The target was a DUF2849 domain-containing protein from Alphaproteobacteria.

Target sequence: MKTITANRLVDGDVVWLGHNGEWVEFVEAAWILNTDEDMTSALDFAKAGEDKQYVLGTYAIDLELKDGHLQPKSLKERIRAQGPTTRLDLGKQAERHLRSA

Starting nanobody, numbered sequentially: QVQLVESGGGMVQPGGSLRLSCAASGFTFSEAILSWVRRAPGKGPEWVSTIISYSDITSYADSVKGRFTISRDNAKNTLYLQMNSLKPEDTALYYCTAKVVERHHGRRSLHEYWGQGTQVTVSS

This is the structural model for those sequences.
């Protein structure tokens, strides 16, 4: 499983390419690229986003499902998606409410 | 108002089958990550199965692979769990969960919602 990630230019936030060519703020909403055709279309959207100066530094990453959680395979990309493992009050992990109050 | 309502639980003998349903409302069903989680007596929650939004990509806990099948019907906003070859150790309260992106004051956040659960009891 793969998706495209980048940084949003206006605020530097970490984003992923969504299913309809939009950029989403949570990897859980990312477009999961399963075919070469999906990858080709996603790269076209990524280039368009860079050309319009919406995003910077687009690249593909690997995803996995671990115990029902969709997450990047690499630690670097997990930190981008959630925040530093030593500071749970920082990063996108602080914006997740994984059990409804 | 997000709601998840499970049904289809009951008592069944070992080797039997049950089909659980989860009726969902209050969010865009086809965009959620949907899961089944179970809680056996005296134990914490155990993840059972997940189906990913926008696709039919599924994942299962090793303890249920080959016996359980997760599916969804986006037209009916309903998640299913087909449980075959049931064992006494499958006895638990089964919950439907949904991970949903929500916008609040211009900020997006990810929320996980749980239903009330449906009891499955497997005994001779």
């Amino acid at each position: 499983m793969k998706t495209i990630t980048a940084n949003r230019l206006v605020d530097g936030d970490v984003v992923w390419l969504g299913h309809n060519g939009e950029w989403v703020e949570f990897v859980e909403a990312a477009w999961i690229l399963n075919t070469d055709e999906d990858m080709t279309s996603a790269l076209d959207f990524a280039k368009a986003g860079e050309d319009k100066q919406y995003v910077l530094g687009t690249y593909a990453i690997d995803l996995e499902l671990k115990d029902g959680h969709l997450q990047p395979k690499s630690l670097k990309e997990r930190i981008r998606a959630q925040g530093p493992t030593t500071r749970l009050d920082l990063g996108k992990q602080a914006e997740r409410h994984l059990r409804s109050a | 108002q997000v709601q998840l309502v499970e049904s289809g639980g009951g008592m069944v003998q070992p080797g039997g089958s049950l089909r659980l349903s989860c009726a969902a409302s209050g969010f865009t069903f086809s965009e959620a990550i949907l899961s089944w989680v179970r809680r056996a007596p005296g134990k914490g929650p155990e993840w059972v199965s997940t189906i990913i939004s926008y696709s039919d990509i599924t994942s299962y806990a090793d303890s249920v692979k080959g016996r359980f099948t997760i599916s969804r019907d986006n037209a009916k906003n309903t998640l299913y769990l087909q449980m075959n070859s049931l064992k006494p150790e499958d006895t638990a309260l089964y919950y439907c969960t949904a991970k949903v992106v929500e916008r609040h004051h211009g900020r997006r956040s990810l929320h996980e919602y749980w239903g009330q659960g449906t009891q499955v009891t497997v005994s001779s």

Every structure and binding effect described here was computed rather than measured.

## Trial 1: R108D

R108D, in CDR3, was predicted to strengthen binding greatly and became the incumbent, the design to beat. Arg108 had formed a salt bridge with target Glu25. Asp108 still lay against target Glu25 and Phe26, but made backbone-mediated hydrogen bonds with Glu25, which may have outweighed the repulsion between the acids. The binder also shifted, letting its Tyr54 hydrogen-bond to the target backbone while its Leu110 lost backbone bonds.

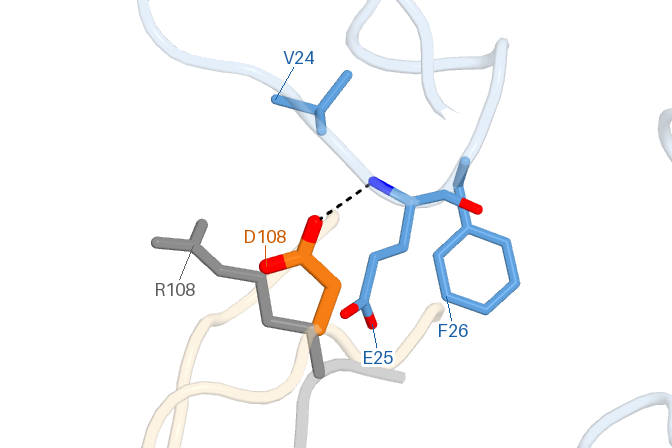
R108D beside target Glu25 and Phe26, with the old binder laid onto the new pose (old side chain gray, new orange, target blue). The close-ups each come from a single predicted structure, whose polar contacts are dashed; the description keeps to bonds found in a majority of the models.

## Trial 2: I33L and I57H

Pairing I33L in CDR1 with I57H in CDR2 was predicted to weaken binding. Leu33 kept the same partners, target Glu28 and Leu70, while His57 stayed on target Met1 and Ile32 and added a hydrogen bond to Asn34. A polar ring may suit that greasy patch poorly, but neither change was tested alone.

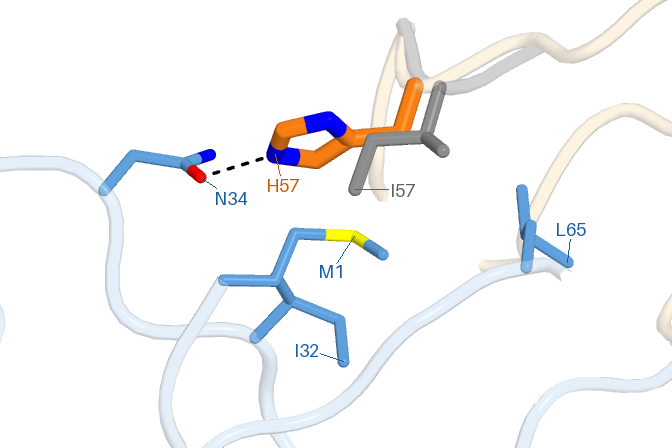
I57H with target Met1, Ile32 and Asn34.

## Trial 3: Y54R and L110D

Y54R in CDR2 and L110D in CDR3 left predicted binding about level and were not kept. Arg54 preserved the hydrogen bonds to the backbone of target Glu28 and Ala30, but left His19 and Ile32. Asp110 gained a salt bridge to target Arg96 while sitting near the like-charged Glu28, so gains and costs may have cancelled.

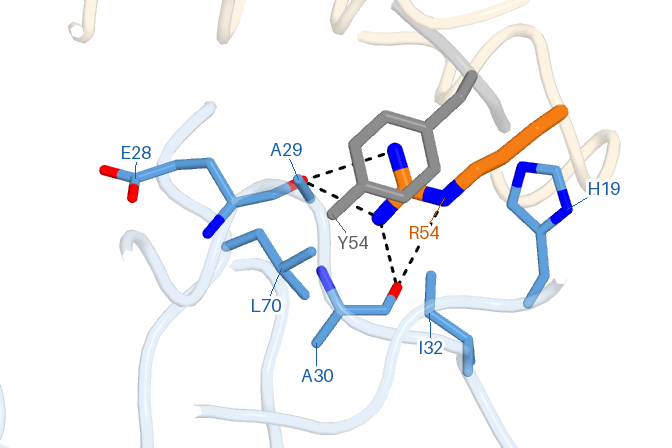
Y54R with target His19, Glu28, Ala29 and Ala30.

## Trial 4: Y54H and S59E

The CDR2 changes Y54H and S59E were predicted to strengthen binding, and both were carried forward. Ser59 had touched only target Leu65. The longer Glu59 also reached Lys66 and hydrogen-bonded to the backbone of Asp67 and Gly68, despite Asp67's negative charge. His54 retained only the contact with target His19. The pose moved too, leaving the source of the gain open.

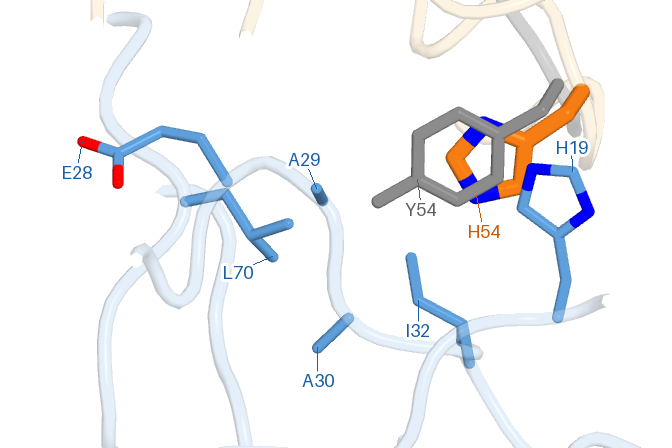
Y54H with target His19, Glu28, Ala30 and Ile32.

## Trial 5: E31V and V101I

With E31V in CDR1 and V101I in CDR3, binding was predicted to weaken. Val31 reached target His19, whereas Glu31 had had no stable partner. Ile101 stayed against target Phe26 and Ala29 but lost Glu28, perhaps because the larger side chain fitted less well.

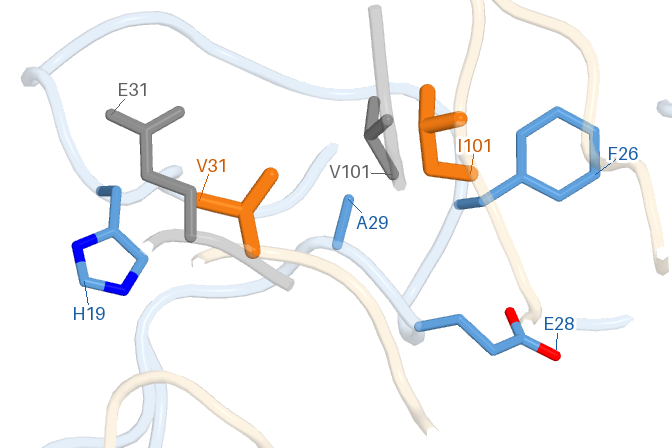
V101I and E31V with target His19, Phe26, Glu28 and Ala29.

## Trial 6: D108P and Y113R

D108P and Y113R, both in CDR3, were predicted to weaken binding. Pro108 remained against target Glu25 and Phe26 but lost the hydrogen bonds, consistent with proline having neither a backbone NH nor a polar side chain. Arg113 gave up tyrosine's contact with target Arg99, and the binder moved. Either change could have been responsible.

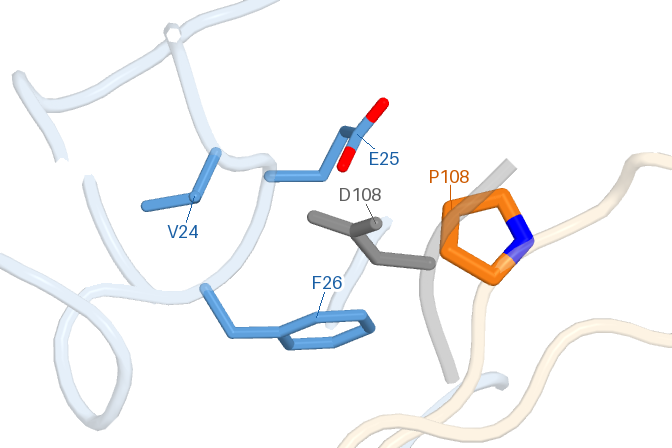
D108P with target Val24, Glu25 and Phe26.

## Trial 7: S109Q and H111N

The CDR3 pair S109Q and H111N made little difference to predicted binding, so the incumbent stayed. Both original residues had only grazed the target. Gln109 now rested on target His97 and Asn111 hydrogen-bonded to target Arg99, but these extra contacts brought no net benefit.

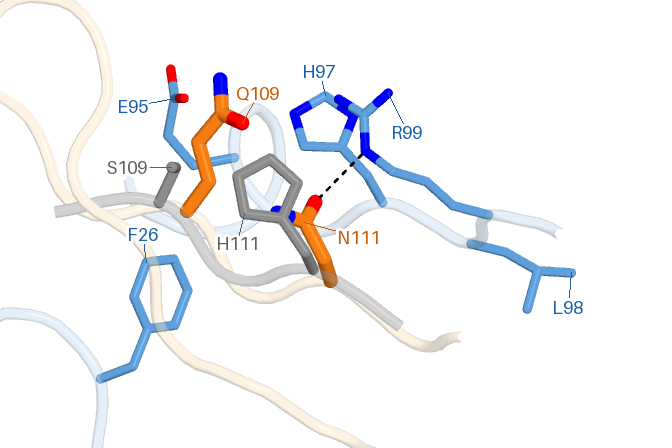
H111N and S109Q with target Phe26, His97, Leu98 and Arg99.

## Trial 8: E31G and H54L

Together, E31G and H54L were predicted to strengthen binding, giving a new incumbent. Leu54 lay against target His19 as histidine had, and binder position 31 still had no lasting contact. The pose shifted, but the contacts did not explain the gain or show which change supplied it.

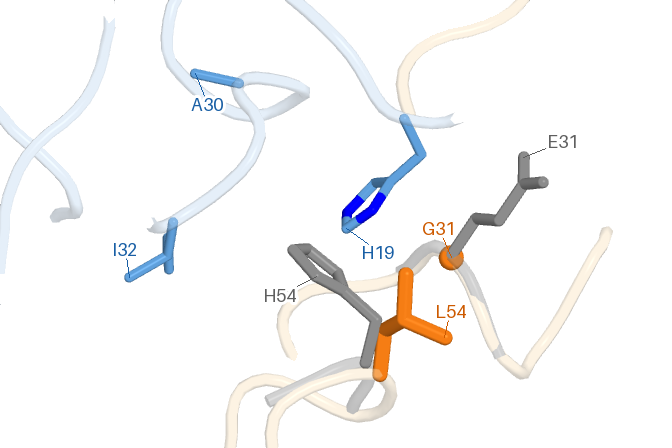
H54L and E31G with target His19, Ala30 and Ile32.

## Trial 9: L110H

On its own, L110H was predicted to weaken binding. Leu110 had nestled against target Phe26, Glu28 and Arg96. His110 added a hydrogen bond to Glu28 but lost Arg96 as the binder moved. Since the earlier Asp110 had engaged Arg96 without a net penalty, reaching that residue may matter more than being hydrophobic.

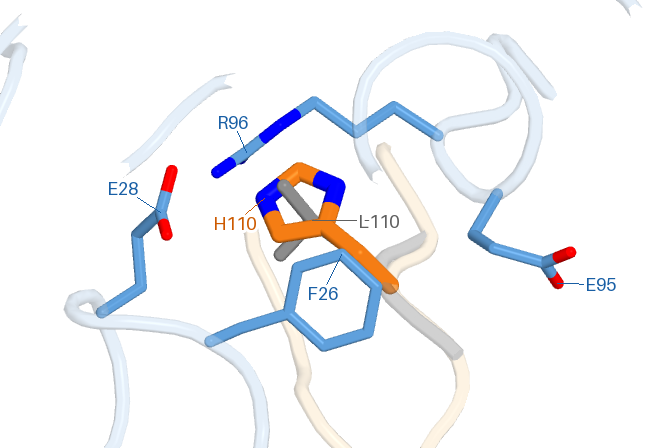
L110H with target Phe26, Glu28 and Arg96.

## Trial 10: T50P and D108G

T50P in CDR2 plus D108G was predicted to weaken binding severely. No reliable pose emerged, so new contacts could not be read. Thr50 had rested on target Leu65 and Gly68, and Asp108 had bonded to target Glu25. Proline may have distorted its strand, or glycine loosened CDR3.

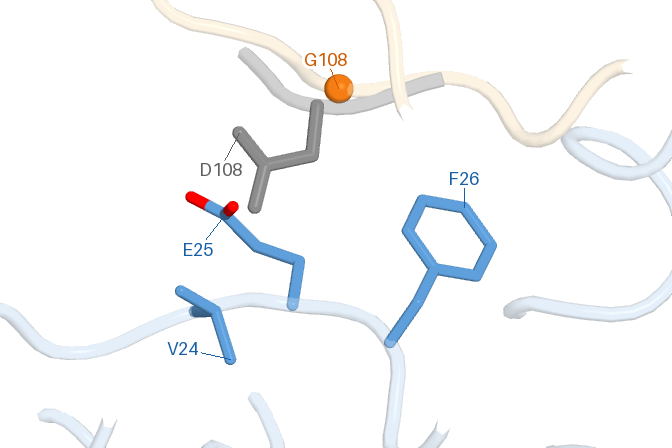
D108G with target Val24, Glu25 and Phe26.

## Trial 11: L54M

Predicted binding was essentially unchanged by L54M, and Leu54 stayed. Methionine leaned on target His19 just as leucine had, suggesting that either nonpolar side chain could serve.

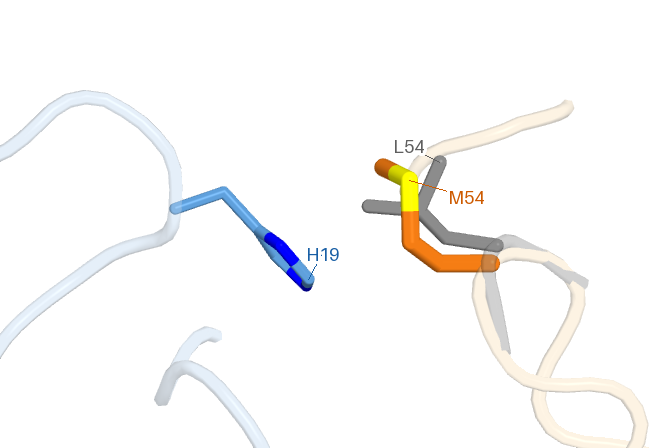
L54M beside target His19.

## Trial 12: L54S and D108Y

Combining L54S with D108Y was predicted to weaken binding sharply. The small Ser54 scarcely reached target His19, and Tyr108 touched target Glu25 and Phe26 without aspartate's hydrogen bonds. In the shifted pose, binder Glu59 also lost its hold on target Lys66 and Asp67. Both changes plausibly contributed.

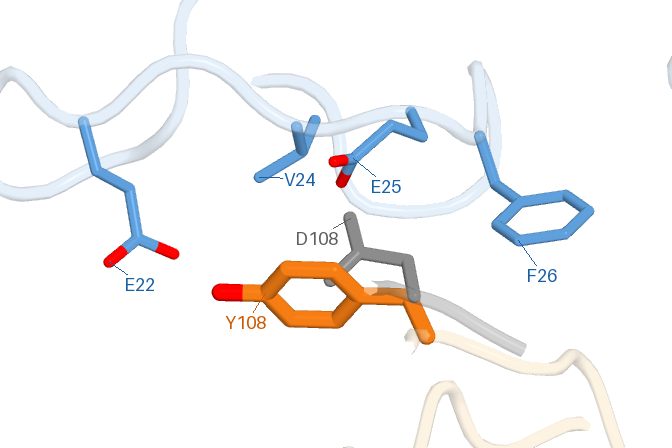
D108Y with target Glu22, Val24, Glu25 and Phe26.

## Trial 13: K99Q and R103M

For K99Q and R103M in CDR3, the prediction was much weaker binding. Gln99 traded lysine's hydrogen bond to target His69 for one to the Gly68 backbone. Met103 could not replace arginine's bond to the backbone of target Trp23. Removing positive charges near an acidic surface may also have hurt.

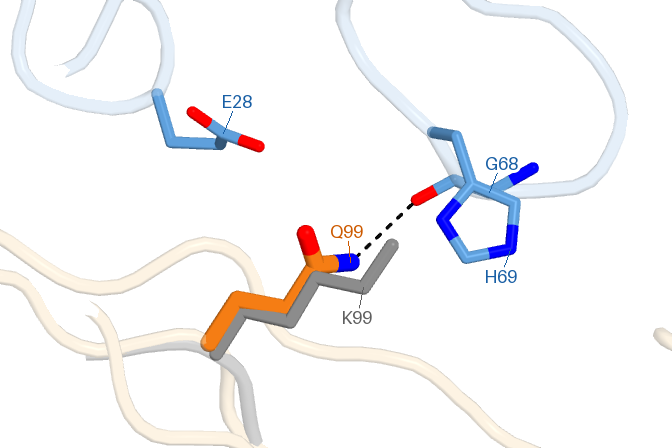
K99Q with target Glu28, Gly68 and His69.

## Trial 14: E59S and R107G

The reversion E59S, together with R107G in CDR3, was predicted to weaken binding. Ser59 kept only target Leu65, and Gly107 lost the salt bridge that Arg107 by then made with target Glu25. The pose shifted, and this trial alone could not separate the two losses.

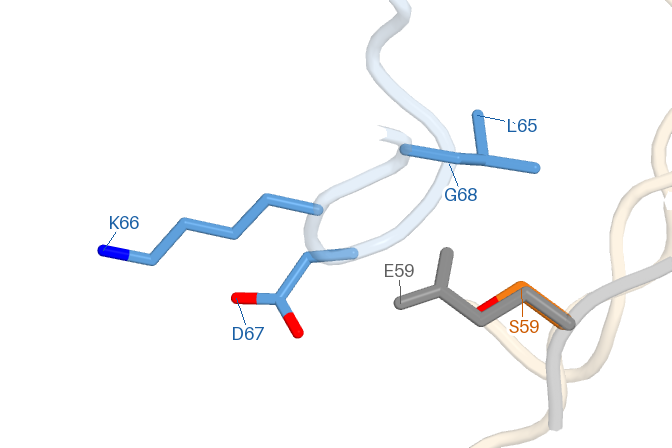
E59S with target Leu65, Lys66, Asp67 and Gly68.

## Trial 15: I52F

I52F in CDR2 was predicted to weaken binding greatly. Phe52 kept isoleucine's partners, target Ile32, Leu65 and Leu70, and added Met1. However, the binder moved, and its Ile33, Thr50 and Glu59 lost contact with target Leu70, Gly68 and Lys66, respectively. The ring was probably too bulky for this hydrophobic patch.

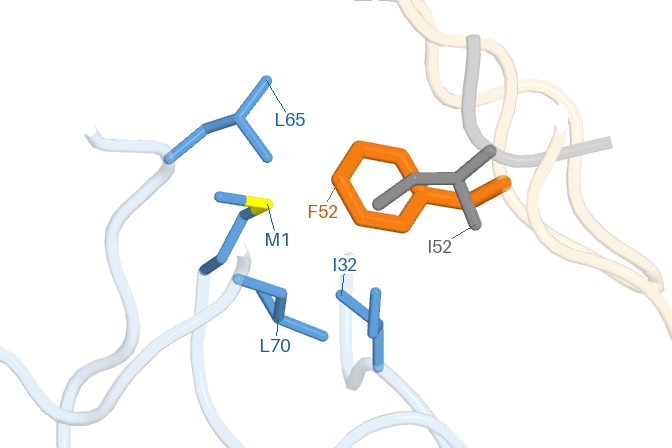
I52F with target Met1, Ile32, Leu65 and Leu70.

## Trial 16: T50N and D108R

When T50N accompanied the reversion D108R, binding was predicted to weaken drastically. The complex could not be modelled with confidence. Arginine had already fared much worse than aspartate at binder position 108, so any separate cost of replacing Thr50, beside target Leu65 and Gly68, remained unknown.

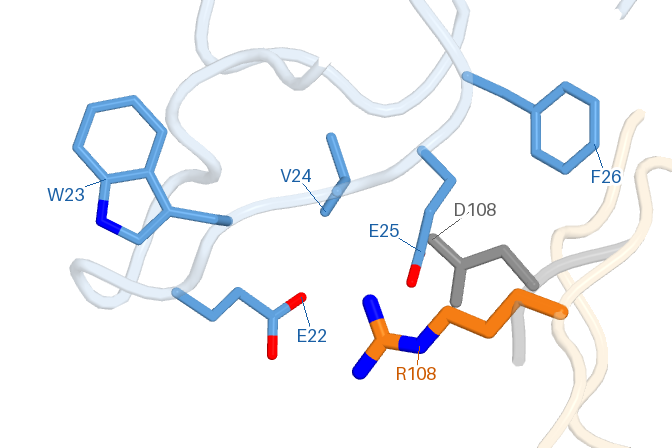
D108R with target Glu22, Trp23, Glu25 and Phe26.

## Trial 17: E59S

E59S alone had no appreciable effect on predicted binding, and Glu59 was retained. Serine again lost the hydrogen bonds to the backbone of target Asp67 and Gly68, which thus appeared dispensable. That pointed to R107G as the likely cost in trial 14.

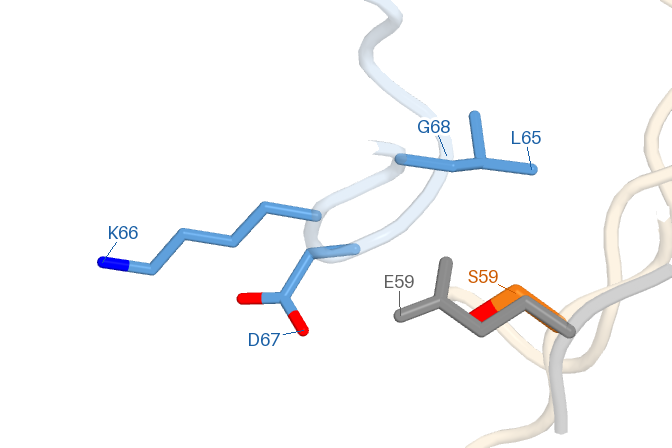
E59S beside target Leu65 through Gly68.

## Trial 18: D108S

The single change D108S was predicted to weaken binding by a wide margin. Ser108 still hydrogen-bonded to target Glu25, but the backbone-mediated bonds vanished, as did the salt bridge from binder Arg107 to Glu25. Aspartate may therefore have held this stretch of CDR3 in a shape that supported both interactions.

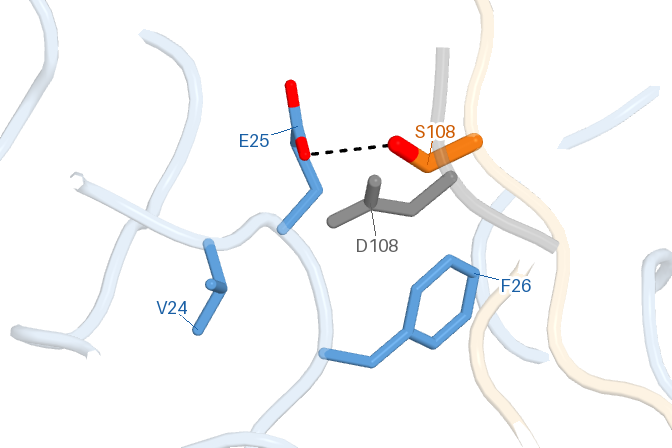
D108S with target Val24, Glu25 and Phe26.

## The resulting design

The best design carried E31G, Y54L, S59E and R108D. It was predicted to bind far more strongly than the starting nanobody, through a confidently modelled interface.

Final sequence: QVQLVESGGGMVQPGGSLRLSCAASGFTFSGAILSWVRRAPGKGPEWVSTIISLSDITEYADSVKGRFTISRDNAKNTLYLQMNSLKPEDTALYYCTAKVVERHHGRDSLHEYWGQGTQVTVSS

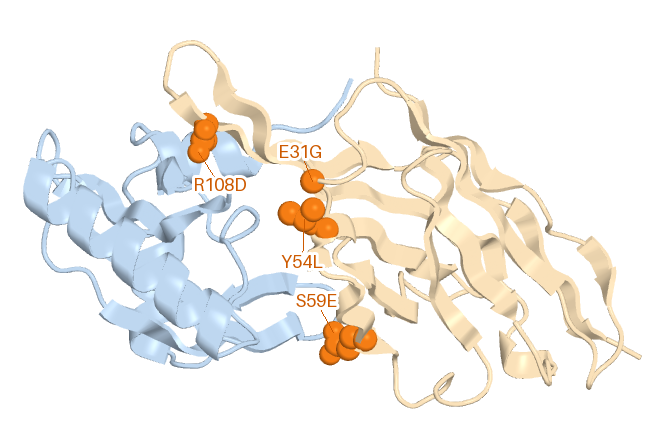
The final complex, with the target pale blue, the binder pale orange and side chains that differ from the start as orange spheres.

The predictions most clearly favored aspartate at binder position 108, making backbone-mediated hydrogen bonds with target Glu25 despite their like charges. Nearby, they favored Arg107 paired with that glutamate, Leu110 against target Phe26 and Arg96 and, on evidence from paired changes only, a compact Val101 and the basic Lys99 and Arg103.

In CDR2, they favored an aliphatic Ile52 on target Ile32, Leu65 and Leu70, with binder Ile33, Thr50 and Ile57 retained around it. Leucine or methionine at position 54 suited target His19, while position 59 accepted glutamate or serine. The predictions argued against replacing Asp108, putting phenylalanine at 52 or histidine at 110, and stripping the positive side chains from 99, 103 and 107.